The target is a DUF3757 domain-containing protein from an unclassified Pseudomonas; the sequence used here may be a single domain of it. The binding site lies mostly on beta strands, with neighboring loops, and the binder is a nanobody (VHH).

Target sequence: MLDAPKPSNGVLPMRSFSLAAAVAVLVMSEQALAATCPATSDIEQRASESGGFLYAAKGNWRGENPSAGKEDLPTLKFVNAKITDQAVICRYEGGTAAFLSLSRPTTAKATGSAWKNNTCEGEVGSCAFD

Starting nanobody: QVQLVESGGGLVQAGGSLRLSCAASGSIFELIEMGWYRQAPGKQRELVAVIDDVGHTKYADSVEGRSTISSDNAKNTVYLQLSSLKPEDTAVYYCNAFFESKGYPFEFKHYWGQGTQVTVSS

In silico complex, binder last:
Amino acid sequence: MLDAPKPSNGVLPMRSFSLAAAVAVLVMSEQALAATCPATSDIEQRASESGGFLYAAKGNWRGENPSAGKEDLPTLKFVNAKITDQAVICRYEGGTAAFLSLSRPTTAKATGSAWKNNTCEGEVGSCAFD
Amino acid sequence: QVQLVESGGGLVQAGGSLRLSCAASGSIFELIEMGWYRQAPGKQRELVAVIDDVGHTKYADSVEGRSTISSDNAKNTVYLQLSSLKPEDTAVYYCNAFFESKGYPFEFKHYWGQGTQVTVSS
Repeated sequence: MLDAPKPSNGVLPMRSFSLAAAVAVLVMSEQALAATCPATSDIEQRASESGGFLYAAKGNWRGENPSAGKEDLPTLKFVNAKITDQAVICRYEGGTAAFLSLSRPTTAKATGSAWKNNTCEGEVGSCAFD
Repeated sequence: QVQLVESGGGLVQAGGSLRLSCAASGSIFELIEMGWYRQAPGKQRELVAVIDDVGHTKYADSVEGRSTISSDNAKNTVYLQLSSLKPEDTAVYYCNAFFESKGYPFEFKHYWGQGTQVTVSS
């Protein structure tokens, strides 16, 4: 497996080392998994003073829909993702007029199996990136 | 800065058609999506149609089947064809665009045009 410290009881936070350091590879395992677009349950909303809603999710995701209603968010489903030179963009759609483009300013590389030309229209798990 | 310019509004009889255009210009790095919203006097602004940069569209129920949104991404321009117009379609129509702007720090914002009046007479 990794050359990480042996699993021993009480090894404990080897000073946090055991929490942070290891793991680029597992090949298999604890290593950082590729990221995906946020699940809609992880998206928070706040009414905008100019109408509609503002959106955010952990990981510096941001979005706005200027005509959204409060009830739109729970109806949203992932539709596609796009990688640009400066960001990842996630598109969601739901009920009759419900949609959201959520963006994360980052550089990323496509890793999931459904990417074509930095655009991905598969299931969210097939649209992973790192 | 990004600027949006709408055109194609005007007075039309019920049952008629109009084609609205919106061209975006300025320091644009990447177009993400564009769309049309409308606001009638005394009402809240509402979605009409939106299209993303891969051609995926969404329409409000009130215009589905009577409208077509399309884009020319090379010109950063979006079009809305409205047909079978009704008096209740009377409103100011606003173009809205979601762009990744050039520069650091870059921004992702919705930008608005000035609006174009559509009036449908009976």

Numbering runs sequentially along each chain rather than by an antibody scheme. The target's strands offer the basic K82 and R91, the hydrophobic I89 and F99, and polar residues such as N80, S101 and S103. All three CDRs of the nanobody touch the site, as does part of its framework. Every structure and outcome here is computed, not measured. Each variant is compared with the parent sequence, meaning the best design up to that point.

## Variant 1: E30L/L31F

Problem: What happens when CDR1 takes the changes E30L/L31F?

Solution: Predicted binding is reduced. In the parent sequence, binder E30 forms a salt bridge with target K82 and rests against T84, while binder L31 has no stable contact. The variant cannot be placed reliably on the target. Losing the charge pair is a plausible cause, though the two changes cannot be separated.

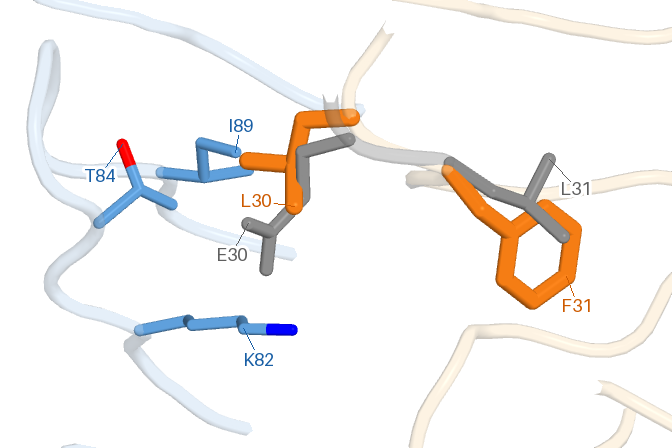
E30L/L31F is shown with target K82, T84 and I89, with old side chains in gray, new ones in orange and target residues in blue. Only one of the repeated predictions is pictured each time, with dashes for its possible hydrogen bonds; the description keeps to bonds found in a majority of the models.

## Variant 2: E100I/H110V

Problem: How does CDR3 fare with two branched hydrocarbon side chains, E100I/H110V?

Solution: The pair is predicted to weaken binding. Binder E100 normally hydrogen-bonds to target T84 and Q86, and binder H110 bonds to the backbone of target E64 and touches P66. Neither new side chain can form hydrogen bonds, which may explain the result, but the variant's pose is too uncertain to inspect.

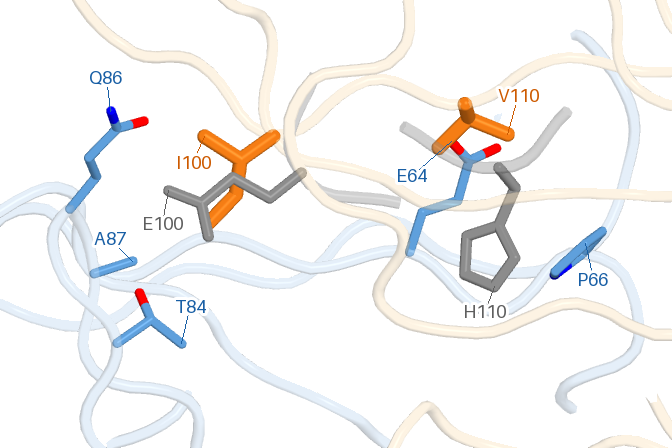
E100I/H110V is shown with target E64, P66, T84, Q86 and A87.

## Variant 3: E33D

Problem: E33D shortens a CDR1 acid by one methylene. What does that do?

Solution: Predicted binding is greatly improved. Binder D33 keeps the glutamate's salt bridge to target R91 and hydrogen bond to target S101, and now also lies against F99. Binder L47 gives up its own contact with target F99 and gains a backbone hydrogen bond to S67. The shorter acid probably reaches the same partners with a closer fit. E33D is carried forward.

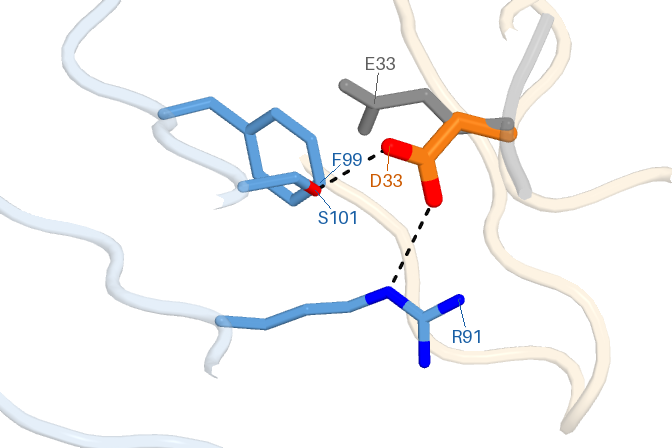
E33D is shown with target R91, F99 and S101.

## Variant 4: I32D/K58S

Problem: What follows from I32D/K58S, which adds an acid to CDR1 and removes a base from CDR2?

Solution: Predicted binding is sharply reduced, and no dependable pose emerges. In the parent sequence, binder I32 sits against target I89, while binder K58 bonds to the backbone of target G94 and T96 and touches A97 and F99. Aspartate is a poor partner for a hydrophobic patch, and serine may be too short to reach the loop. Either could be responsible.

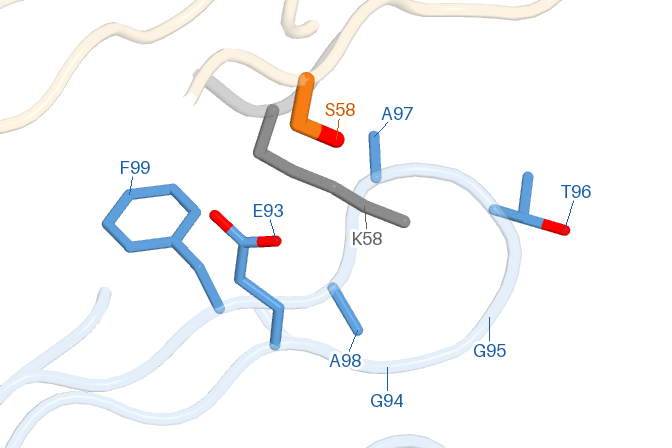
K58S is shown with the target stretch from E93 to F99.

## Variant 5: D52N

Problem: D52N keeps a CDR2 side chain's shape and removes its charge. Which way does the prediction move?

Solution: It is predicted to weaken binding greatly. Binder D52 makes a salt bridge with target R91 and a hydrogen bond to N80; the asparagine still touches R91 but makes neither bond. Binder D33 and L47 lose contacts too. Shape alone seems insufficient beside this arginine.

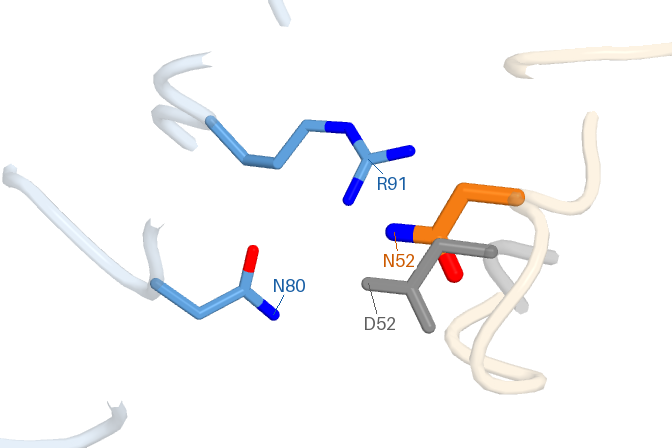
D52N is shown with target N80 and R91.

## Variant 6: D53R/H110K

Problem: What is the effect of placing positive charges in CDR2 and CDR3 with D53R/H110K?

Solution: Predicted binding is much reduced. Binder D53 pairs with both target K82 and R91, whereas binder H110 only grazes target E64 in this parent sequence. The variant has no trustworthy pose, but an arginine facing two basic residues would be expected to turn attraction into repulsion. A contribution from H110K cannot be excluded.

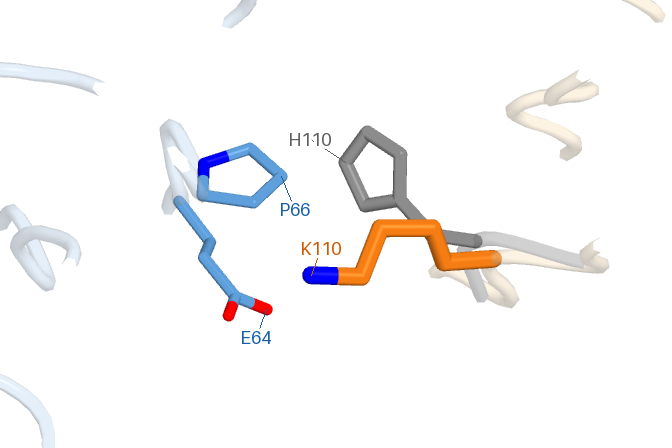
H110K is shown with target E64 and P66, with the variant laid onto the pose of the parent sequence.

## Variant 7: V50I/K102F

Problem: V50I/K102F adds a methyl group in CDR2 and an aromatic ring in CDR3. What results?

Solution: Together they are predicted to weaken binding markedly. Binder V50 lies against target F99, and binder K102 just brushes target Q86. Isoleucine might crowd F99, but with no reliable placement of the variant, the contacts leave the loss unexplained.

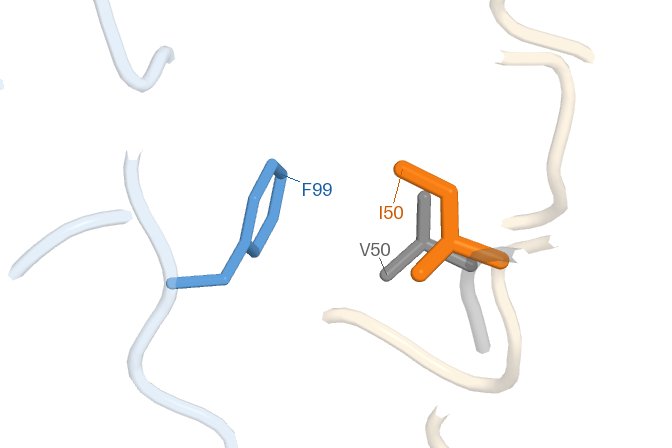
V50I is shown with target F99.

## Variant 8: D52Q

Problem: How does a longer amide, D52Q, compare with the aspartate in CDR2?

Solution: Predicted binding is reduced. Binder Q52 retains the hydrogen bond to target N80 and still touches R91, but the salt bridge disappears, as does the bond from binder L47 to target S67. Keeping N80 may be why glutamine costs less than asparagine. That both amides fall short suggests the negative charge matters.

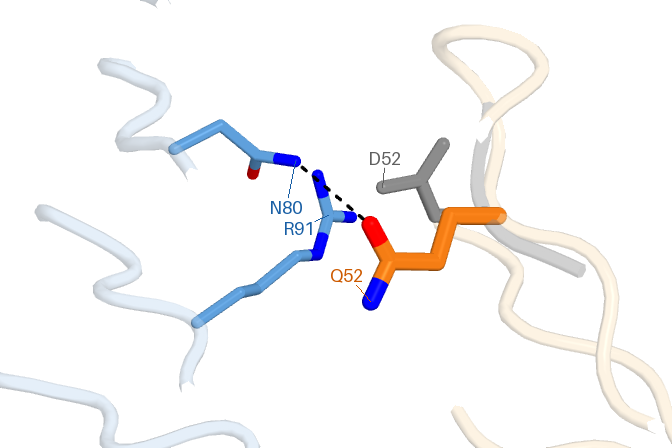
D52Q is shown with target N80 and R91.

## Variant 9: S101Y

Problem: What does S101Y, a larger side chain in the binder's CDR3, bring about?

Solution: This change is predicted to weaken binding. The serine makes only a glancing contact with target Q86, and the tyrosine finds no lasting partner. The contacts do not account for the decline.

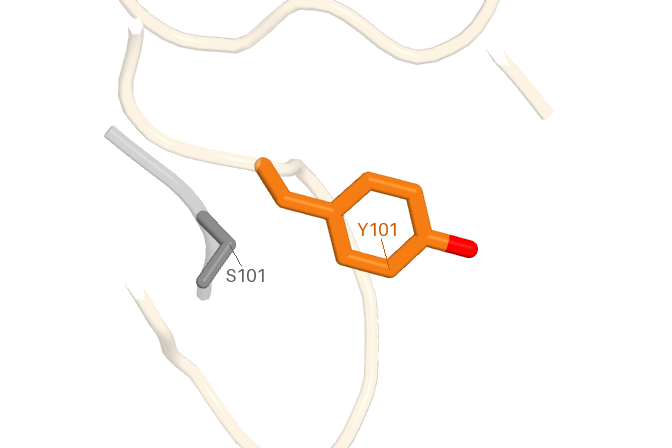
The binder's S101Y is shown, with no target residue close enough to be drawn.

## Variant 10: K58H

Problem: K58H exchanges a flexible CDR2 amine for an imidazole ring. How does it fare?

Solution: Predicted binding is improved. The lysine bonds to the backbone of target G94 and T96. The histidine bonds to the backbone of G95 and T96, adds a hydrogen bond to target E93, and stays against F99 while leaving A97. A compact ring that can both donate and accept hydrogen bonds appears to suit this turn. K58H joins the parent sequence.

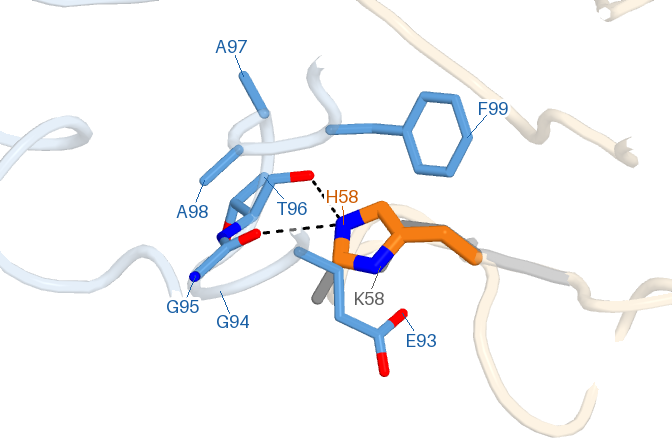
K58H is shown with target residues E93 through F99.

## Variant 11: V54L/F98Y

Problem: What happens when V54L/F98Y enlarges one side chain in CDR2 and another in CDR3?

Solution: The pair is predicted to strengthen binding. Binder V54 touches only target T119, whereas leucine also reaches N80. Binder Y98 keeps its ring against target S101 and adds a hydrogen bond to S103, although binder E100 loses its bond to target T84. Either extension may supply the gain, and both are kept.

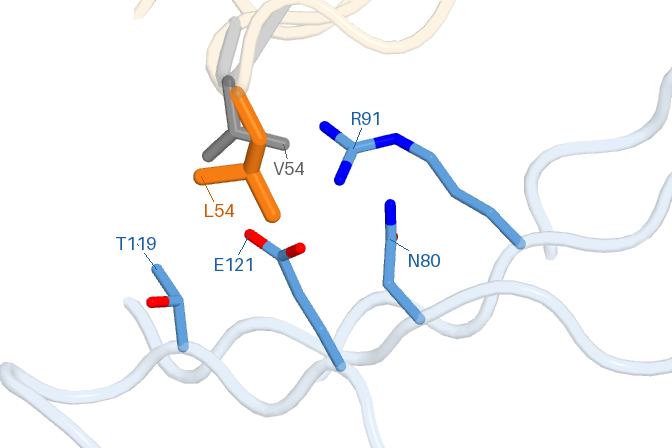
V54L is shown with target N80, R91, T119 and E121.

## Variant 12: D53N/H110Y

Problem: What comes of an amide in CDR2 and a phenol in CDR3, D53N/H110Y?

Solution: Predicted binding is strongly reduced. Binder Y110 reproduces the histidine's contacts with target E64 and P66. Binder N53, however, loses the salt bridges to target K82 and R91 and merely skims I89, while contacts elsewhere are both gained and lost. The missing charge is the likelier cause, though it is not tested alone.

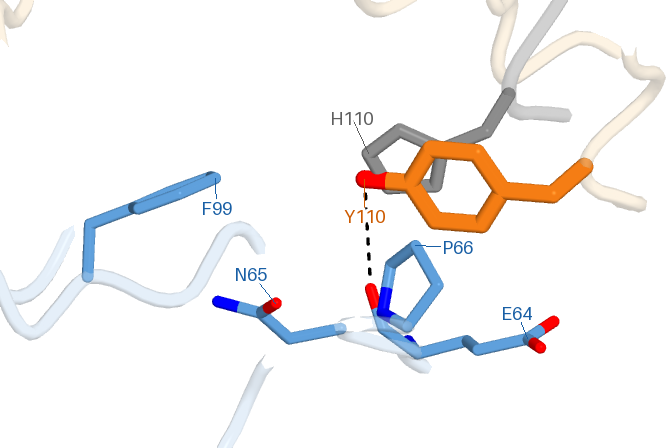
H110Y is shown with target E64, N65, P66 and F99.

## Variant 13: E30L/H56Y

Problem: How does the interface respond to E30L/H56Y, spanning CDR1 and CDR2?

Solution: These changes are predicted to weaken binding substantially. Binder Y56, like the histidine, touches target V79 and bonds to E93. Binder L30 stays against target T84 but cannot pair with K82, and binder H58, E100 and F108 also shed contacts. Both variants containing E30L fare worse, which points toward that salt bridge without isolating it.

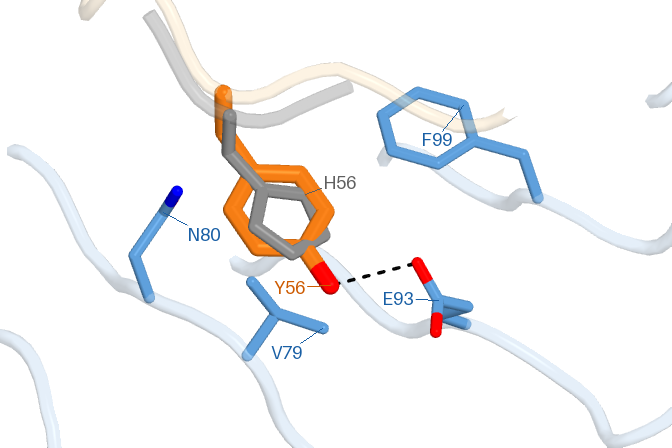
H56Y is shown with target V79, N80, E93 and F99.

## Variant 14: I28N/I32L

Problem: What follows when I28N/I32L replaces two CDR1 isoleucines?

Solution: Predicted binding is improved. Binder position 28 has no persistent contact before or after. Binder L32, like isoleucine, meets target I89 and bonds through its backbone to R91. Farther away, binder E100 leaves target Q86 to rest on T84 and regain a hydrogen bond there. These shifts do not clearly explain the gain or assign it to either change. Both are carried forward.

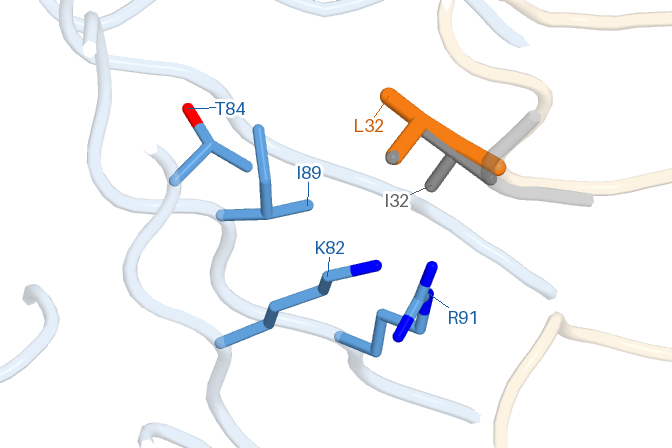
I32L is shown with target K82, T84, I89 and R91.

## Variant 15: Y104G/F106V

Problem: What is the effect of removing two aromatic rings from CDR3 with Y104G/F106V?

Solution: Predicted binding is essentially unchanged. Binder Y104 has no consistent partner, and glycine only grazes target Q86. Binder V106 still meets target Q86 and P105, and binder F108 now reaches P105 too. The two rings seem dispensable, but the parent sequence stays as it is.

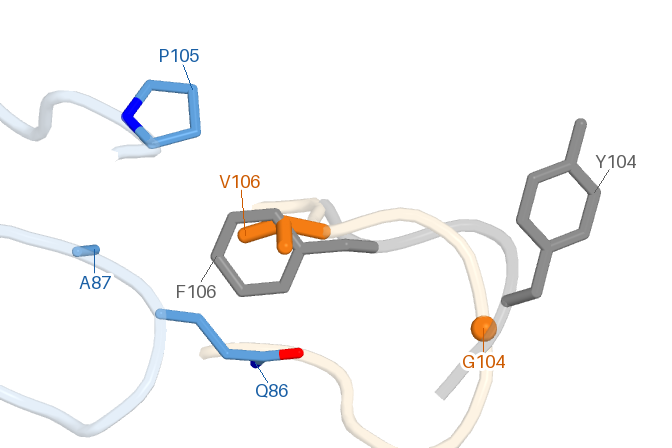
Y104G/F106V is shown with target Q86, A87 and P105.

## Variant 16: L54A/Y98N

Problem: How do smaller side chains in CDR2 and CDR3, L54A/Y98N, perform?

Solution: Predicted binding is greatly reduced. Binder L54 lies against target N80, T119 and E121, which alanine hardly reaches. Binder N98 loses the tyrosine's bond to target S103 and scarcely meets target S101. Despite some new contacts elsewhere, binder D33 loses its salt bridge to target R91, and binder F108 leaves target I89. Bulk at one or both positions probably helps seat the wider interface.

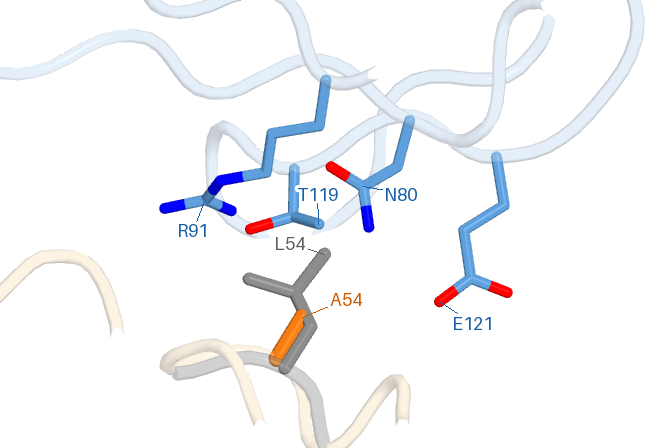
L54A is shown with target N80, R91, T119 and E121.

## What the target asks of a binder

The best design is variant 14, which carries I28N/I32L/E33D/V54L/K58H/F98Y. Its predicted binding is greatly improved over the start, and its interface is modelled with confidence.

Final nanobody: QVQLVESGGGLVQAGGSLRLSCAASGSNFELLDMGWYRQAPGKQRELVAVIDDLGHTHYADSVEGRSTISSDNAKNTVYLQLSSLKPEDTAVYYCNAYFESKGYPFEFKHYWGQGTQVTVSS

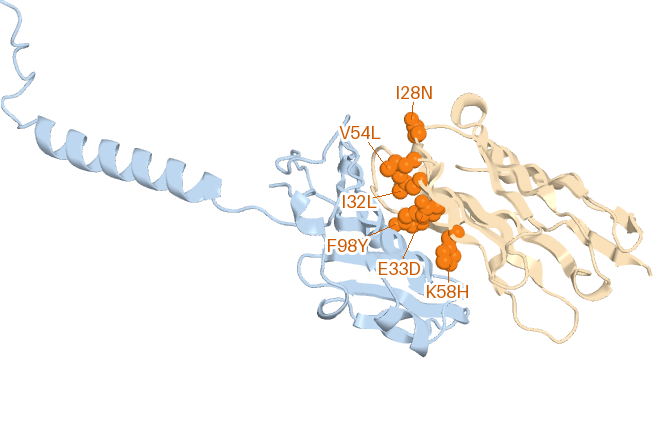
The final complex is shown with the target in pale blue, the binder in pale orange and side chains that differ from the start as orange spheres.

Above all, the predictions favor acids facing target K82 and R91, supplied by binder E30, D33, D52 and D53. The evidence is cleanest at position 33, where aspartate outperforms glutamate, and at 52, where it outperforms both amides. Support for E30 and D53 comes from paired changes.

Around these charges, the predictions favor histidine at binder position 58, bonding to target E93 and the adjoining backbone. With less certainty about individual credit, they also favor binder L32 against target I89, binder L54 against target N80, T119 and E121, and binder Y98 bonding to target S103. Binder V50 and the polar E100 and H110 are reasonable to retain, while positions 104 and 106 tolerate smaller residues.

The predictions disfavor neutralizing or reversing the acids, shrinking binder positions 54 and 98 together, making 100 and 110 both hydrophobic, combining an acid at 32 with serine at 58, and placing tyrosine at binder position 101.